An aspartate ends the target chain, its negative charge exposed just beyond a helix. It anchors a site on an Rrf2 family transcriptional regulator from Bacteria, and the binder is an antibody Fv. All structures and binding effects here come from computation, not measurement, and may be mistaken.

Target: MGYSLSMSKSLLVLMFIGDKIRQGQFEFVPARSIAQALGIAPATLTKLLNSMRNAHLIESREGAKGGIRLARAADGISLLDVLHAVEHDGPLFRQDWEVPLNLSKPTIGQRAVNTALQACEEELKQALASRNLSDLLQALD

Starting design: VH: QVQLVQSGAEVAKPGTSVKLSCKASGYTFTAKSLQWVKQRPGQGLEWIGTIALALDYTGYAQKFQGKATLTADKSSKTVYMHLSSLASEDSAVYYCARFTRDPKEQKDYWGQGTSVTVSS VL: DIVMTQSHLSMSTSLGDPVSITCKASQDIQNQLAWYQQKPGQSPRRLIYSASNRAIGVPDRFTGSGAGTDFTFTISSVQAEDLAVYYCQQYYDRPRTFGGGTKLEIK

Structure prediction before any mutation:
Amino acid sequence: MGYSLSMSKSLLVLMFIGDKIRQGQFEFVPARSIAQALGIAPATLTKLLNSMRNAHLIESREGAKGGIRLARAADGISLLDVLHAVEHDGPLFRQDWEVPLNLSKPTIGQRAVNTALQACEEELKQALASRNLSDLLQALD
Amino acid sequence: QVQLVQSGAEVAKPGTSVKLSCKASGYTFTAKSLQWVKQRPGQGLEWIGTIALALDYTGYAQKFQGKATLTADKSSKTVYMHLSSLASEDSAVYYCARFTRDPKEQKDYWGQGTSVTVSS
Amino acid sequence: DIVMTQSHLSMSTSLGDPVSITCKASQDIQNQLAWYQQKPGQSPRRLIYSASNRAIGVPDRFTGSGAGTDFTFTISSVQAEDLAVYYCQQYYDRPRTFGGGTKLEIK
Repeated sequence: MGYSLSMSKSLLVLMFIGDKIRQGQFEFVPARSIAQALGIAPATLTKLLNSMRNAHLIESREGAKGGIRLARAADGISLLDVLHAVEHDGPLFRQDWEVPLNLSKPTIGQRAVNTALQACEEELKQALASRNLSDLLQALD
Repeated sequence: QVQLVQSGAEVAKPGTSVKLSCKASGYTFTAKSLQWVKQRPGQGLEWIGTIALALDYTGYAQKFQGKATLTADKSSKTVYMHLSSLASEDSAVYYCARFTRDPKEQKDYWGQGTSVTVSS
Repeated sequence: DIVMTQSHLSMSTSLGDPVSITCKASQDIQNQLAWYQQKPGQSPRRLIYSASNRAIGVPDRFTGSGAGTDFTFTISSVQAEDLAVYYCQQYYDRPRTFGGGTKLEIK
């Protein structure tokens, strides 16, 4: 199972929030404004916002002037932080094998494949960690 | 201390191309986008496009799609704009600039401009 | 594209007098408007951002007001060094677009 659309949608949500706040249009961005501007179903947006709130990427305020803002500076939110907030914690590359025999030992081949895929996944995660929300907001300047 | 220094004036024949440069200094080159603006004599300013250097993302006004191409060389801290298929309406002064949507940014910065003259 | 309209191509005024330059957007741009000054032979300089905020180093005589579609730039007491073309620019949506400019002439 690869990564879902949750990552892309969450990054767009964060970009909208960050851009509107840095411009001074809102202190807290209403959830309805986010859903309306991005064309995201309200239920989907609620799920994404809950995940990012639980990961301390955003914070909410209740009431008539309430809404969403970033919990950290934009350069303090890595793409990896967003991945961890909105995707499952499992490895990207699932390995659907059972160790067949007496099987406390994976084969040499299974170990080589696992090592190779873990190394690729680590490189991907390092690339995500090296980029942040501020880099994405640069495209909107 | 931030400076954007542009290449010198260009004279070119119709149908040819030209490559303008903009060298940035005084800040972390990949931390800010650079953008280009056209000014024809007696006419206003037109936004051409942007290059977001952290992502190598480029975006263009529709009018300039296919006309202008933005690239960068991070080692020399230089952005380039290639203008293709030159015509008389491409005769203008071209500015590189650093715009921001962050009100905490205290000012934007402009290069000195590069004059392009297309003559037959 | 959002069209920015400055209805006056030029304005003539006397030193010490106030002057106001208007700019109209073809759609609601909230406060996402800047004012630029371009003196002869120079690059543009941003004077005002977010419709009403002065950039650093911009004298108090320069002010901006408005929101939505109608914006005004005012020089409270024109100085000789204010001879320039003044442009509004919206940055609400891509592409950024500029007004046609208003040339300030001093009698």

HC and LC mark the binder's heavy and light chains, each numbered sequentially; unprefixed residues belong to the target. Initially, the first two HC loops meet the helix around Gln138, the third reaches toward Asp19 and Gln23, and both chains contact the terminal Asp141. Each candidate modifies the baseline, the best design so far.

## Candidate 1: LC 32 and 94

LC p.Gln32Ile replaces a glutamine that touches and hydrogen-bonds to Gln23, while LC p.Arg94His replaces an arginine bonded to the Ala139 and Asp141 backbones. The pair is predicted to be advantageous and becomes the baseline.

LC Ile32 still rests against Gln23. LC His94 lies against Leu140 and hydrogen-bonds to the Leu140 and Asp141 backbones, and HC Arg101 also settles against Leu140. A compact ring may suit the chain end, although neither swap is tested alone.

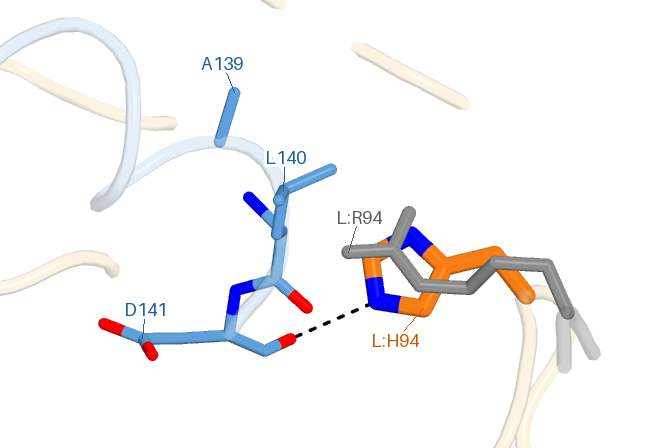
LC p.Arg94His beside Ala139, Leu140 and Asp141, with the old side chain gray, the new one orange and target residues blue. Dashes in these pictures mark polar contacts in a single prediction; the text follows the consensus of the predictions, so the two can differ.

## Candidate 2: LC 30

LC p.Gln30Glu puts a negative charge on a side chain that hydrogen-bonds to Gln25. The result is a better predicted binder and is carried forward.

The glutamate keeps that bond, nestles against Gln25 and adds a salt bridge to Lys20. Gaining a complementary charge with little change in shape is the likely benefit.

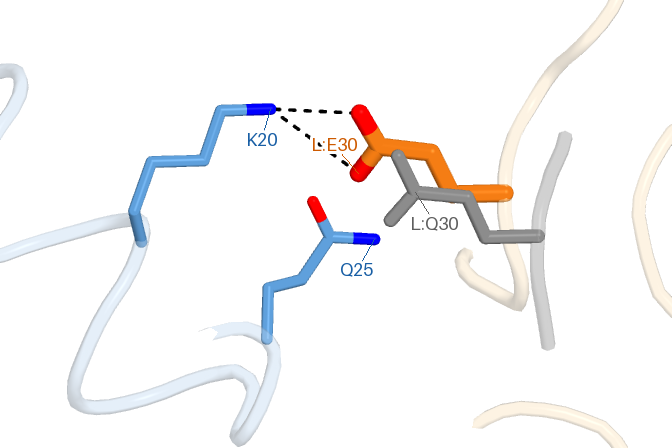
LC p.Gln30Glu with Lys20 and Gln25.

## Candidate 3: HC 101

HC p.Arg101Asn shortens a residue that forms a salt bridge with Asp19, touches Leu140 and bonds through its backbone to Gln23 and Asp141, though it sits near the like-charged Arg22. This candidate is expected to be a much weaker binder and is dropped.

Asparagine contacts Arg22, Asp141 and the Leu140 backbone, but not Asp19. Losing the salt bridge probably outweighs any relief from repulsion.

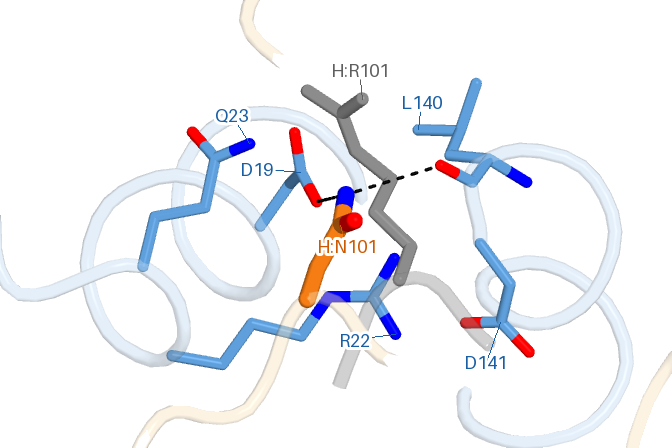
HC p.Arg101Asn among Asp19, Arg22, Gln23, Leu140 and Asp141.

## Candidate 4: HC 100

HC p.Thr100Lys replaces a threonine that only grazes Asp141. The swap is predicted to be damaging, so the baseline stands.

Lysine finds no lasting partner. HC Ser33 gains bonds to Asp141, but HC Arg101 loses its close fit against Asp19 and Leu140, suggesting that a long, positive neighbor unsettles it.

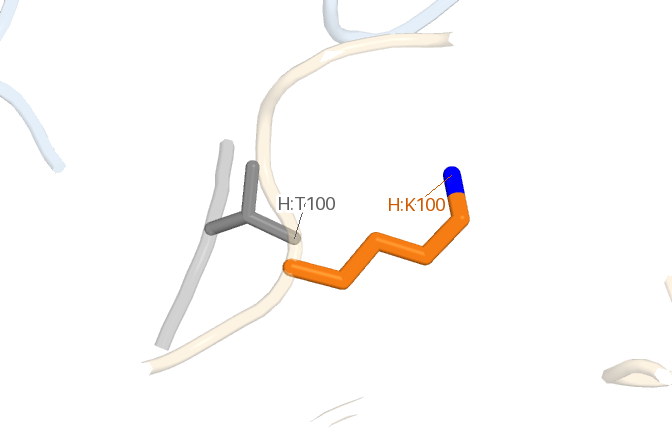
HC p.Thr100Lys, with the old binder overlaid on the new pose and no target residue near enough to draw.

## Candidate 5: HC 99 and LC 96

HC p.Phe99Lys removes a ring that brushes Asp141, and LC p.Arg96Leu removes a hydrogen-bond donor to that residue's backbone. Together they give a poorer predicted binder, and neither is kept.

Both new side chains make only marginal contact with Asp141, though HC Thr100 gains a bond to it. The cost could come from leucine's inability to donate a side-chain hydrogen bond, from losing the ring, or both.

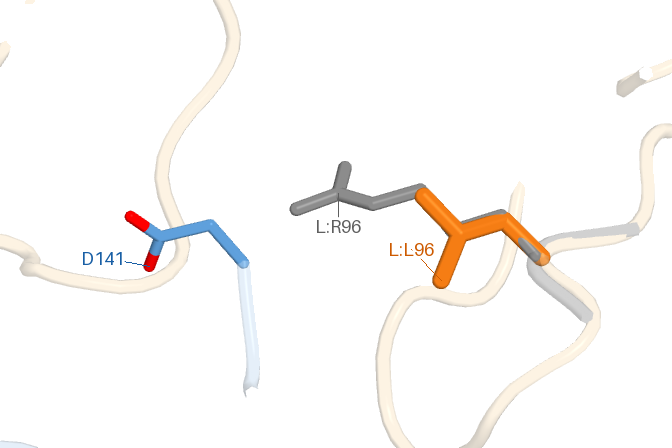
LC p.Arg96Leu next to Asp141.

## Candidate 6: LC 96

LC p.Arg96Tyr changes only the arginine bonded to the Asp141 backbone. It is predicted to be severely damaging, and arginine stays.

Tyrosine leans on Asp141 and bonds to the Leu140 backbone instead. Like leucine it is uncharged, so the acidic chain end may favor a positive partner here.

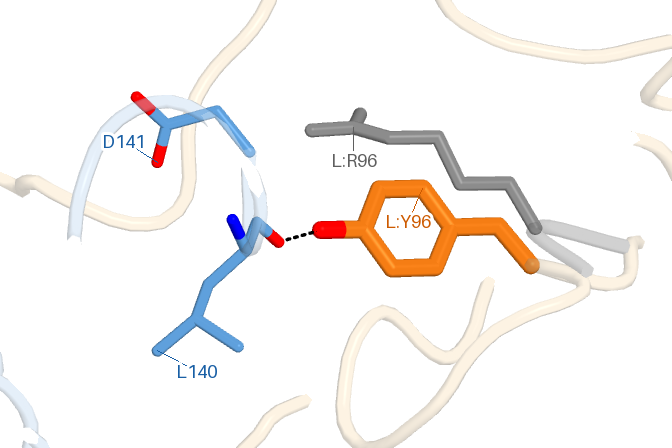
LC p.Arg96Tyr with Leu140 and Asp141.

## Candidate 7: HC 100 and LC 94

HC p.Thr100Lys, at the fringe of Asp141, now accompanies LC p.His94Ile, which removes the ring bonded to the Leu140 and Asp141 backbones. A far weaker binder is expected, and the baseline is unchanged.

Lysine again lacks a steady contact, while isoleucine loses both bonds and merely skims Ala139. The penalty exceeds that of lysine alone, suggesting that histidine's contacts matter.

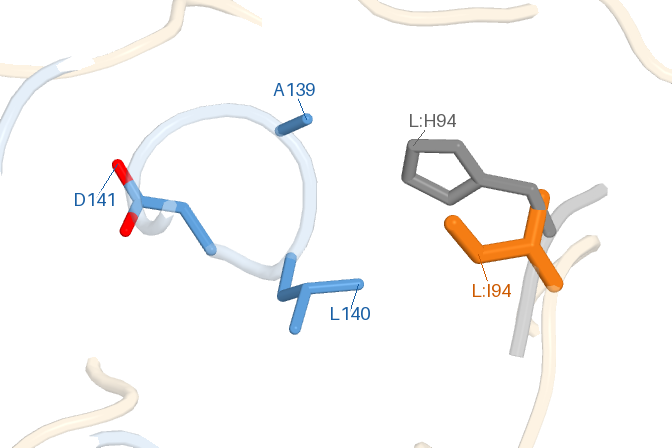
LC p.His94Ile near Ala139, Leu140 and Asp141.

## Candidate 8: HC 103 and LC 32

HC p.Pro103Val replaces a proline resting on Arg22 and Gln23, and LC p.Ile32Thr shrinks another neighbor of Gln23. This combination is expected to be a stronger binder and takes over as the baseline.

Valine stays against Gln23 and forms a backbone-to-backbone hydrogen bond with Arg22, which HC Asp102 now touches too. Threonine only brushes Gln23 and Gln25. Removing proline frees a backbone amide and may let the loop fit better, but the two swaps' contributions cannot be separated.

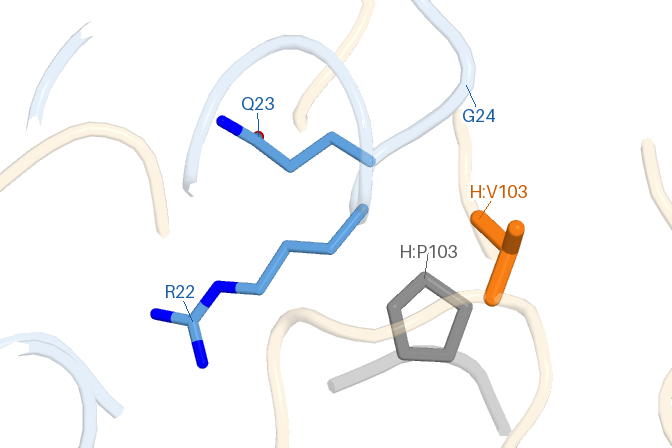
HC p.Pro103Val beside Arg22, Gln23 and Gly24.

## Candidate 9: HC 33 and 57

HC p.Ser33Leu enlarges a serine in faint contact with Gln138 and Asp141, while HC p.Tyr57Asn takes a ring off Ala139. The pair is predicted to be damaging and is set aside.

Leucine reaches Ala139 and Asp141, but asparagine has no stable partner. HC Ala52 loses its contacts, and HC Leu53 its backbone bond to Gln138. Added bulk, the missing ring or both may loosen this loop from the helix.

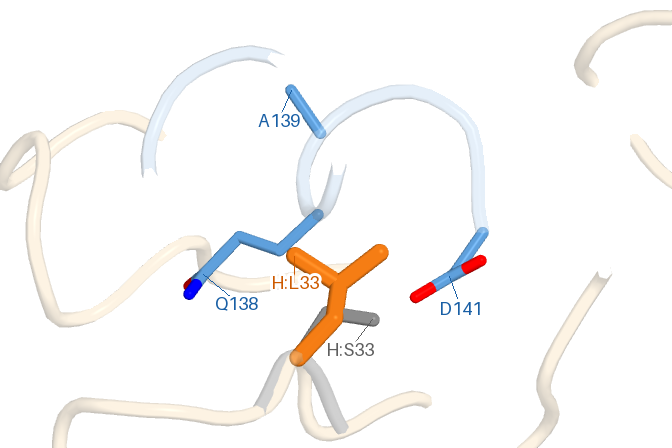
HC p.Ser33Leu with Gln138, Ala139 and Asp141.

## Candidate 10: HC 52 and 107

HC p.Ala52Val adds bulk against Gln138 and Ala139, and HC p.Lys107Gln neutralizes a residue with no persistent target contact. The swaps are predicted to be tolerated, with no clear gain, and are not adopted.

Valine touches the same residues, and glutamine remains unengaged. Gln138 loses bonds to the backbones of HC Leu53 and HC Ala54 but gains one to that of HC Ser33, perhaps in compensation.

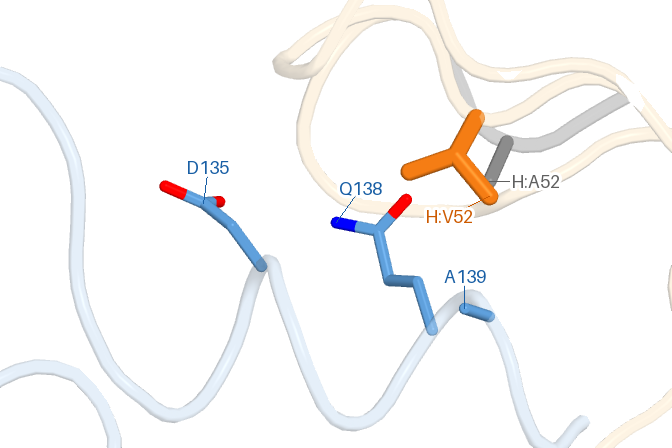
HC p.Ala52Val near Asp135, Gln138 and Ala139.

## Candidate 11: HC 52 and 56

HC p.Ala52Val, again facing Gln138 and Ala139, is paired with HC p.Asp56Asn at a position without a steady target partner. Predicted binding is about the same, so the baseline remains.

The bonds around Gln138 rearrange as before, and asparagine makes no lasting contact. The charge at HC 56 appears to matter little.

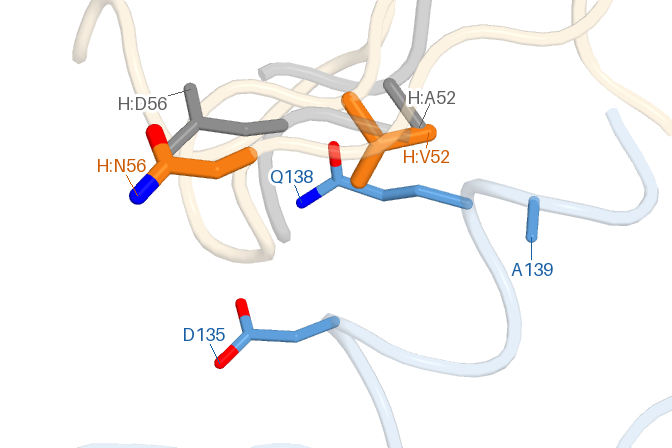
HC p.Ala52Val and HC p.Asp56Asn with Asp135, Gln138 and Ala139.

## Candidate 12: HC 101

HC p.Arg101Trp substitutes a large aromatic for the arginine that pairs with Asp19 and now lies against Arg22, Gln23, Leu140 and Asp141. This makes a poorer predicted binder, which is discarded.

Tryptophan retains only Asp141 as a partner, and the salt bridge from LC Glu30 to Lys20 also disappears. Bulk seems unable to replace arginine's charge and flexible reach.

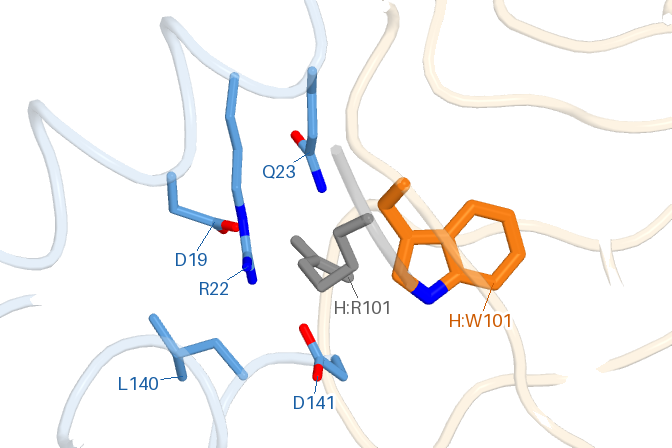
HC p.Arg101Trp among Asp19, Arg22, Gln23, Leu140 and Asp141.

## Candidate 13: HC 52

HC p.Ala52Val alone enlarges the alanine against Gln138 and Ala139. It is predicted to be tolerated, leaving binding essentially level, and is not retained.

Valine keeps both contacts, the Gln138 bonds shift again, and LC His94 loses its bond to Leu140. The position apparently accepts either small side chain, which implies that valine's earlier companion swaps are also roughly neutral.

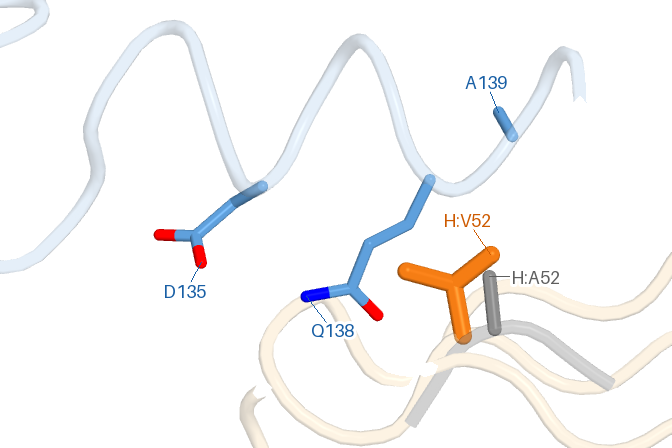
HC p.Ala52Val beside Asp135, Gln138 and Ala139.

## Candidate 14: HC 101

HC p.Arg101Tyr places a phenol where arginine links Asp19, Arg22 and Gln23 to the chain end. The candidate is expected to be a much weaker binder and goes no further.

Tyrosine touches only Asp141, and HC Gln35 loses its bond to that residue's backbone. All three uncharged replacements forfeit the Asp19 salt bridge, a likely shared cause; the contacts do not explain why tryptophan costs less.

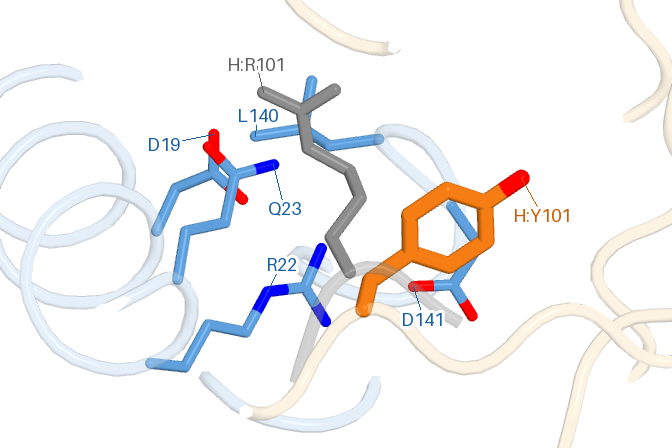
HC p.Arg101Tyr with Asp19, Arg22, Gln23, Leu140 and Asp141.

## Candidate 15: HC 54 and 99

HC p.Ala54Leu extends a residue that touches Asp135 and bonds through its backbone to Gln138, while HC p.Phe99Lys replaces the ring grazing Asp141. Together they are predicted to be highly damaging, and the baseline holds.

Leucine keeps alanine's contacts and adds a backbone bond to Arg131, lysine hardly reaches Asp141, and LC His94 loses its bond to Leu140. These shifts do not account for so large a penalty. Both candidates with HC Lys99 are poorer predicted binders, but neither isolates it.

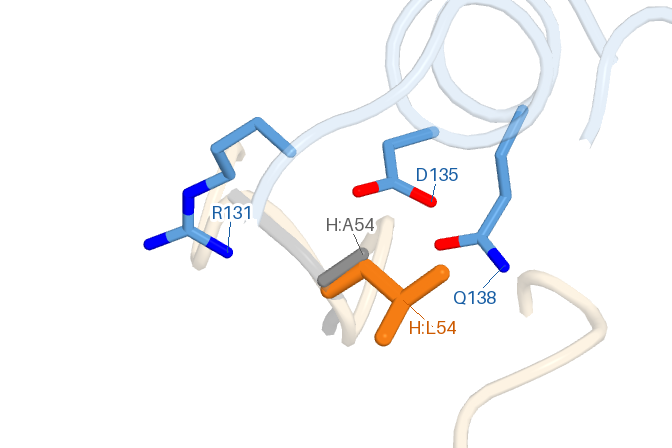
HC p.Ala54Leu near Arg131, Asp135 and Gln138.

## The resulting design

Candidate 8 is the best overall and a far better predicted binder than the start. Relative to that start, it carries HC p.Pro103Val, LC p.Gln30Glu, LC p.Gln32Thr and LC p.Arg94His.

Final design: VH: QVQLVQSGAEVAKPGTSVKLSCKASGYTFTAKSLQWVKQRPGQGLEWIGTIALALDYTGYAQKFQGKATLTADKSSKTVYMHLSSLASEDSAVYYCARFTRDVKEQKDYWGQGTSVTVSS VL: DIVMTQSHLSMSTSLGDPVSITCKASQDIENTLAWYQQKPGQSPRRLIYSASNRAIGVPDRFTGSGAGTDFTFTISSVQAEDLAVYYCQQYYDHPRTFGGGTKLEIK

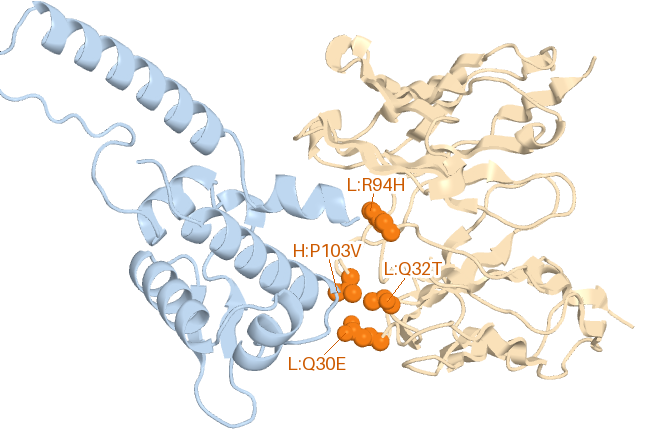
The whole final complex, with the target pale blue, the binder pale orange and side chains that differ from the start as orange spheres.

## What the target wants

The predictions favor matched charges: arginine at HC 101 for Asp19, glutamate at LC 30 for Lys20, and arginine at LC 96 beside Asp141. On evidence from paired swaps, they also favor histidine at LC 94 to bond with the terminal backbone, and valine at HC 103 together with threonine at LC 32 around Gln23.

Along the helix, HC backbone groups hold Gln138, and either alanine or valine fits HC 52. The predictions disfavor uncharged replacements for the two arginines and lysine at HC 100. More tentatively, they support keeping HC 33 and HC 54 small, and HC 57 and HC 99 aromatic.